Reading a Nanobody Interface Through Its Mutations

The target is an HTH cro/C1-type domain-containing protein from Eubacteriales, possibly just one domain of it.

Target sequence: MQKKEIIEITDYPIYYVDIMPVMEAKGISKNSLCRMTGIAYNALQRYCKSEIKRVDLDVISRICKALECDISEIIIKDED

The binder is a nanobody of 115 residues, starting from: QVQLVESGGALVQPGGSLRLSCAASGFTVRNRHMRWYRQAPGKEREWVAGMLRLSGITSYEDSVKGRFTISRDDARNTVYLQMNSLKPEDTAVYYCNVNRGIEYWGQGTQVTVSS

The target site includes a helical patch around P21, V22, E24 and A25, strand residues Y16 and I76, and an acidic tail of D78, E79 and D80. Numbering runs sequentially along each chain and follows no antibody scheme.

Every structure and binding verdict here is computed, not measured. Each round mutates the parent, the best design so far, and only a predicted improvement replaces it.

Q: Binder G101, in CDR3, shares a backbone hydrogen bond with target E51. Is G101→N predicted to be a stronger binder than the parent, or a weaker one?

A: Neither; predicted binding is about equivalent. The asparagine rests on target Y16, but the E51 bond goes, as does binder N99's contact with target S50. Gains and losses may cancel.

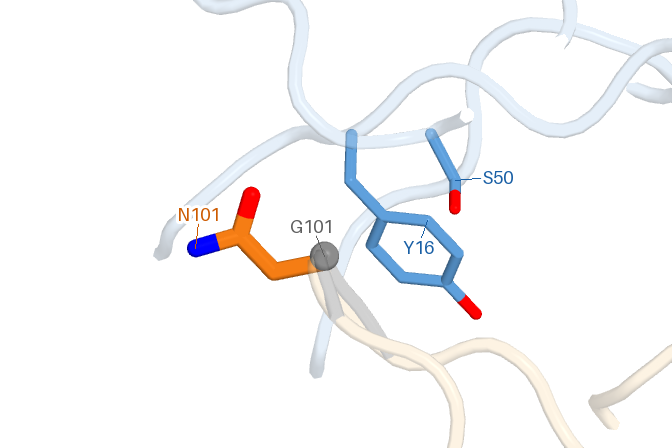
G101→N near target Y16 and S50, with the old residue gray, the new one orange and target residues blue. In every panel, a dashed line is a polar contact in that particular model; the discussion ignores those that don't recur across predictions.

Q: Binder L52, in CDR2, lies against target P21, V22 and A25. Is L52→Y beneficial, detrimental or neutral?

A: Strongly detrimental, by prediction. No reliable bound arrangement emerges. The tyrosine ring may be too bulky for this small nonpolar patch.

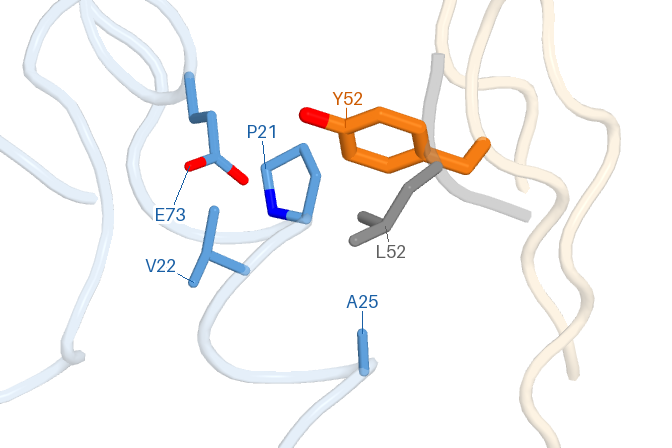
L52→Y beside target P21, V22, A25 and E73.

Q: G101→R again replaces the glycine bonded to target E51. Does the variant gain or lose affinity?

A: Neither; predicted affinity is roughly conserved. The arginine contacts target I14 and Y16 and forms a salt bridge with D78. Losing the E51 bond and binder N99's packing against target Y16 and S50 may offset this.

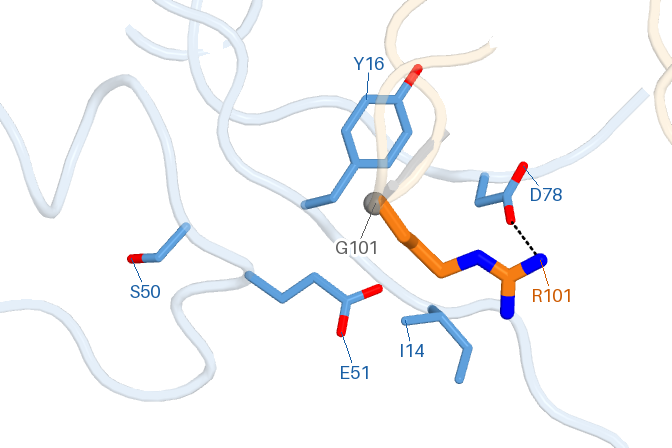
G101→R with target I14, Y16, S50, E51 and D78.

Q: Binder R35, in CDR1, rests on target P21 and forms a salt bridge with E24. Which direction does binding move with R35→T?

A: Downward, in the model. Threonine only grazes P21, the salt bridge disappears, and binder W47 loses its hydrogen bond to E24. A short, neutral side chain seems a poor partner for this glutamate.

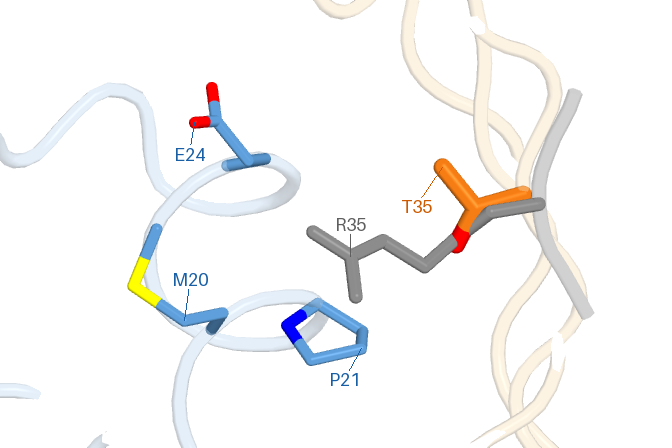
R35→T near target M20, P21 and E24.

Q: Binder G26 has no stable target contact, while R35 engages target P21 and E24. Is G26→D/R35→P a stronger binder or a weaker one?

A: A weaker one, by prediction. The aspartate brushes target D80, and the proline makes no lasting contact. Binder Y37 replaces W47 in hydrogen bonding to E24. The missing salt bridge is a plausible cause, though neither mutation is tested alone.

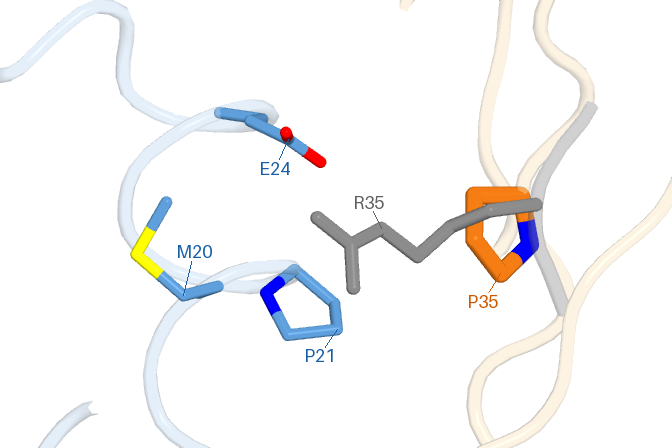
R35→P near target M20, P21 and E24.

Q: Binder R32 hydrogen bonds to target Y16 and forms salt bridges with D78 and D80. Which label fits R32→K: beneficial, detrimental or neutral?

A: Neutral, as computed. Lysine keeps the salt bridges and leans on Y16, while binder F27 and R100 pick up contacts with D80. Positive charge appears to matter more here than the group carrying it.

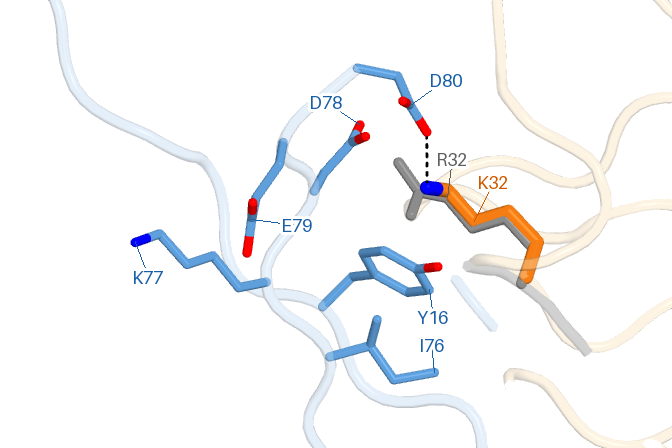
R32→K with target Y16, D78 and D80.

Q: Binder L52 covers target P21, V22 and A25, and binder G101 bonds to target E51. Does L52→P/G101→L gain or lose affinity?

A: It loses a great deal of predicted affinity, and the model cannot place it dependably. Proline may remove packing and distort CDR2, but its effect cannot be separated from that of the new leucine.

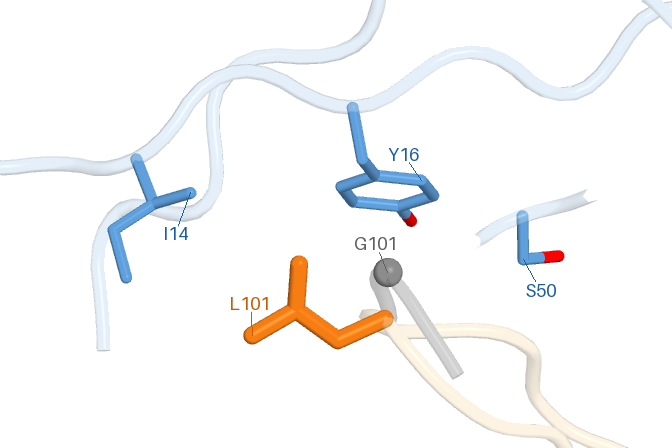
G101→L near target I14, Y16 and S50.

Q: Binder H33 sits against target D18 and P21 and hydrogen bonds to the E73 backbone. Which way does binding move with H33→Q?

A: Predicted binding moves downward. Glutamine touches target P21 and I76 but gives up D18 and E73. The histidine ring probably combines packing and hydrogen bonding in a way a flexible amide cannot.

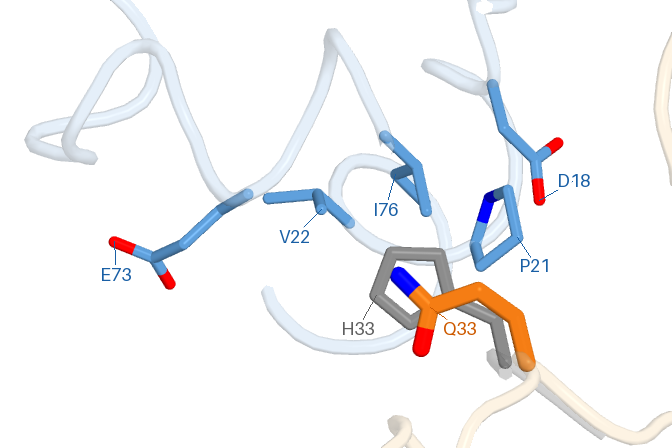
H33→Q among target D18, P21, V22, E73 and I76.

Q: G101→V puts a branched side chain where glycine bonds to the backbone of target E51. Is the variant a stronger binder or a weaker one?

A: A stronger one, by prediction, and it becomes the parent. Valine trades the E51 bond for packing against target Y16. Binder H33 and R100 add packing with target V22 and D78 respectively, while binder N99 loses its Y16 packing and its bond to target V17. Asparagine and arginine also reach Y16, so that contact alone is no explanation. Valine's compact shape may help settle the loop.

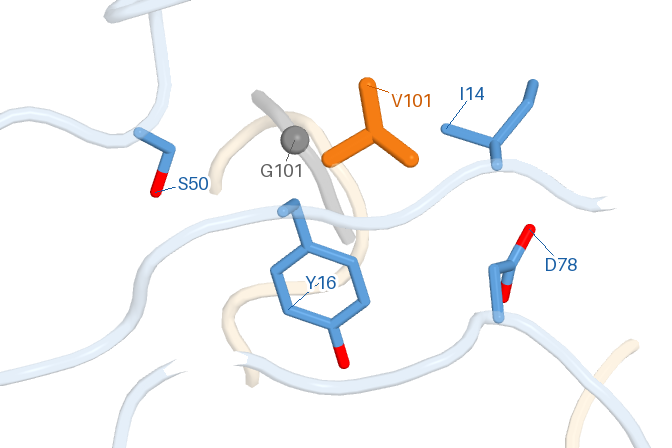
G101→V with target I14, Y16, S50 and D78.

Q: Binder R53, in CDR2, hydrogen bonds to the backbone of target S72 and lies along I76. Is R53→N beneficial, detrimental or neutral?

A: Severely detrimental, in the model. Asparagine scarcely reaches either residue, and binder H33 exchanges target V22 for I76. The new side chain is probably too short.

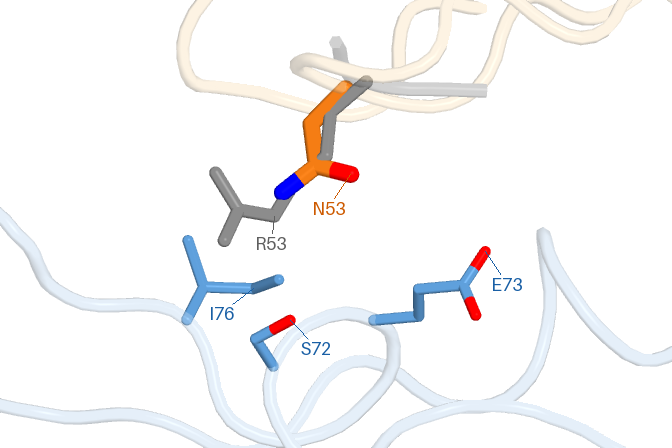
R53→N near target S72, E73 and I76.

Q: Binder T28 touches target D80 and hydrogen bonds to it through both backbone and side chain. Does T28→I gain or lose affinity?

A: Neither; computed affinity holds about steady. Isoleucine retains the backbone bond and packing. The hydroxyl seems dispensable, perhaps because binder N31 gains a hydrogen bond to D80.

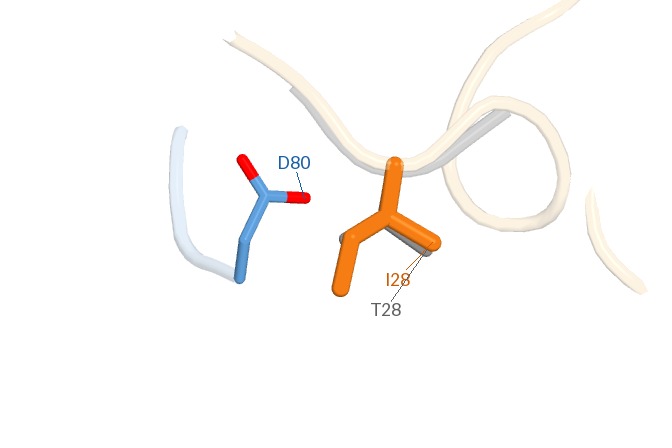
T28→I beside target D80.

Q: T28→N offers target D80 an amide in place of that same threonine. Which direction does binding move?

A: Nowhere; predicted binding stays about flat. Asparagine preserves threonine's contacts, and binder N31 again bonds to D80. The backbone bond, common to all three residues, may be what counts.

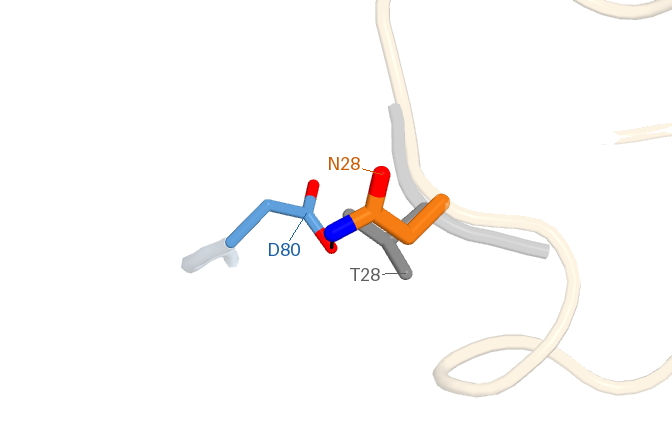
T28→N beside target D80.

Q: Binder R32 now engages target Y16, D78, E79 and D80, while binder H33 meets target D18, P21, V22 and E73. Is R32→Y/H33→Y stronger or weaker than the parent?

A: It is predicted to be much weaker. Y32 hydrogen bonds to the tail but forms no salt bridges, and Y33 keeps P21 but otherwise turns to target E24. Binder R35, L52 and N99 each lose some packing. Lost charge and added bulk may both contribute.

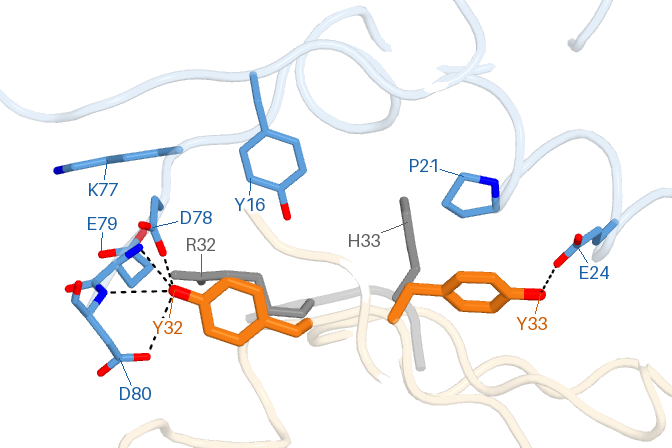
R32→Y/H33→Y with target Y16, P21, E24 and K77 through D80.

Q: Binder T28 bonds to target D80, and binder R100 packs against target D78 in a salt bridge. Is T28→N/R100→L beneficial, detrimental or neutral?

A: Detrimental, by prediction. N28 touches D80 without hydrogen bonds, and L100 merely skims target Y16. Since T28→N alone is neutral, losing the arginine is the likelier cause.

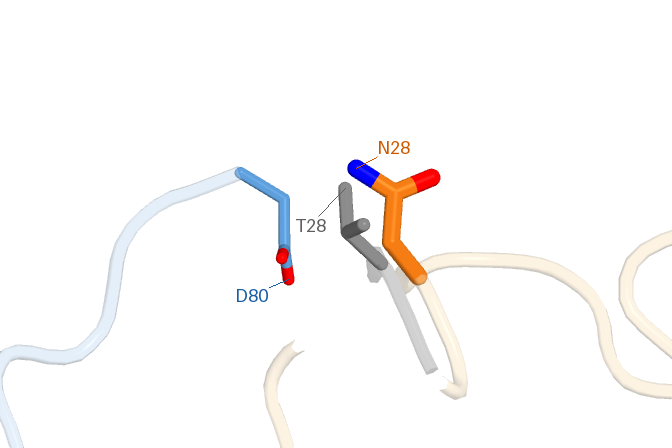
T28→N next to target D80.

Q: Binder N31 bonds to the backbone of target E79, while binder R53 engages target S72 and I76. Does N31→H/R53→K gain or lose affinity?

A: It loses predicted affinity. Histidine rests on target D80 and lysine keeps I76, but the bonds to E79 and S72 both vanish. Either loss could be responsible.

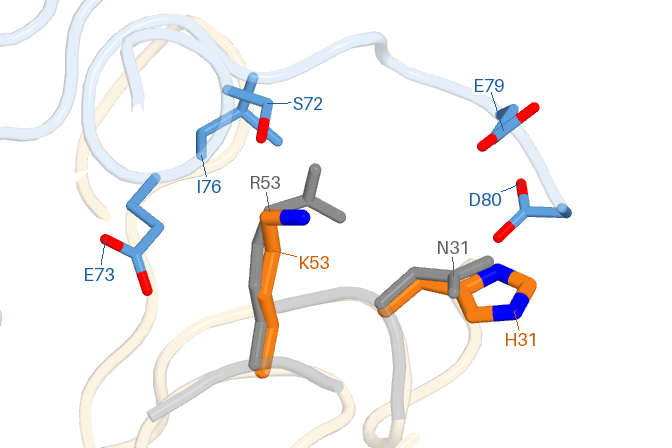
N31→H/R53→K with target S72, E73, I76, E79 and D80.

Q: Binder R35 contacts target P21 and E24, and binder R53 contacts target S72 and I76. Where does binding go with R35→Y/R53→A?

A: Sharply downward, as modelled, leaving no trustworthy complex to inspect. Earlier single replacements of each arginine hurt, so both mutations may play a part.

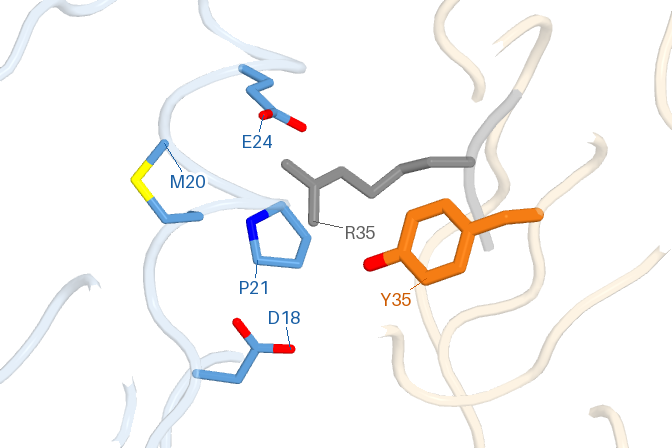
R35→Y near target D18, M20, P21 and E24.

Q: Binder F27 lightly brushes target D80, to which binder T28 hydrogen bonds. Is F27→N/T28→N a stronger binder or a weaker one?

A: A far weaker one, by prediction, with no convincing bound structure. T28→N alone is tolerated, which points to F27→N or the combination. The phenylalanine's faint contact does not explain this; its ring may support the shape of CDR1.

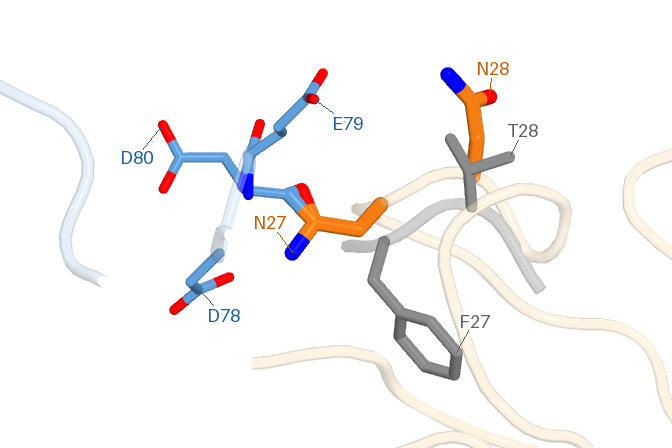
F27→N/T28→N beside target D78, E79 and D80.

Q: Binder N31 bonds to the backbone of target E79, while binder N99 hydrogen bonds to target Y16 and D18 and rests on D18. Is N31→R/N99→K beneficial, detrimental or neutral?

A: Beneficial, by prediction, and both mutations join the parent. R31 keeps the backbone bond, adds a salt bridge to E79 and lies against E79 and D80. K99 still rests on D18 but swaps its hydrogen bonds for one to the backbone of target V17. Binder R100 shifts its packing to target Y16, and binder V101 to target E51. Extra positive charge plausibly suits this acidic surface, though neither mutation can be credited alone.

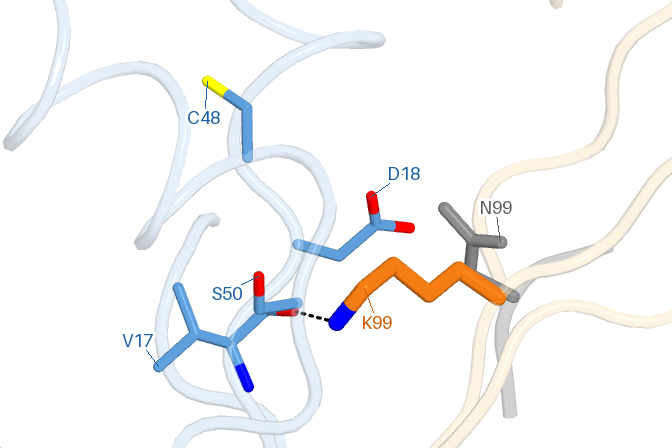
N99→K with target V17, D18, C48 and S50.

The best design overall carries N31→R/N99→K/G101→V. It is predicted to bind better than the starting nanobody, with moderate confidence in its modelled interface.

Final sequence: QVQLVESGGALVQPGGSLRLSCAASGFTVRRRHMRWYRQAPGKEREWVAGMLRLSGITSYEDSVKGRFTISRDDARNTVYLQMNSLKPEDTAVYYCNVKRVIEYWGQGTQVTVSS

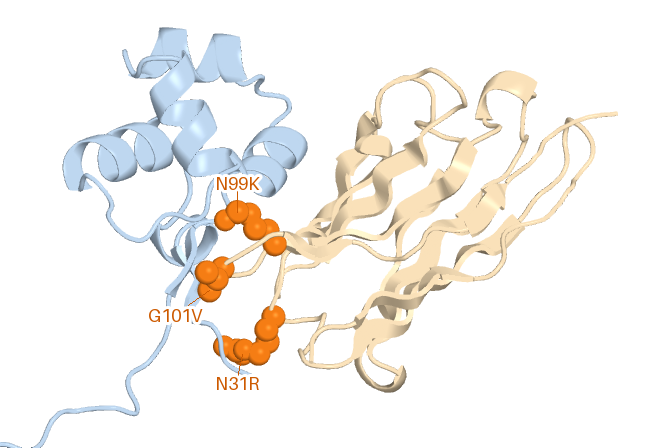
The final complex, with the target pale blue, the binder pale orange and the side chains of N31→R/N99→K/G101→V as orange spheres.

Against this target, the predictions favor long, positive binder side chains facing the acidic residues: R31, arginine or lysine at 32, and R100 along the target's tail, with R35 at target E24. Placement seems to matter, since another arginine at binder position 101 brings no gain. In CDR3 they favor valine at 101, and K99 at least when paired with R31.

They also favor binder L52 on the nonpolar helical patch, H33 against target D18 and P21, and R53 reaching target S72 and I76. Binder position 28 accepts threonine, isoleucine or asparagine, while F27 appears worth keeping. The predictions discourage tyrosine at 52, glutamine at 33, paired tyrosines at 32 and 33, and short, uncharged replacements for the arginines at 35, 53 and probably 100.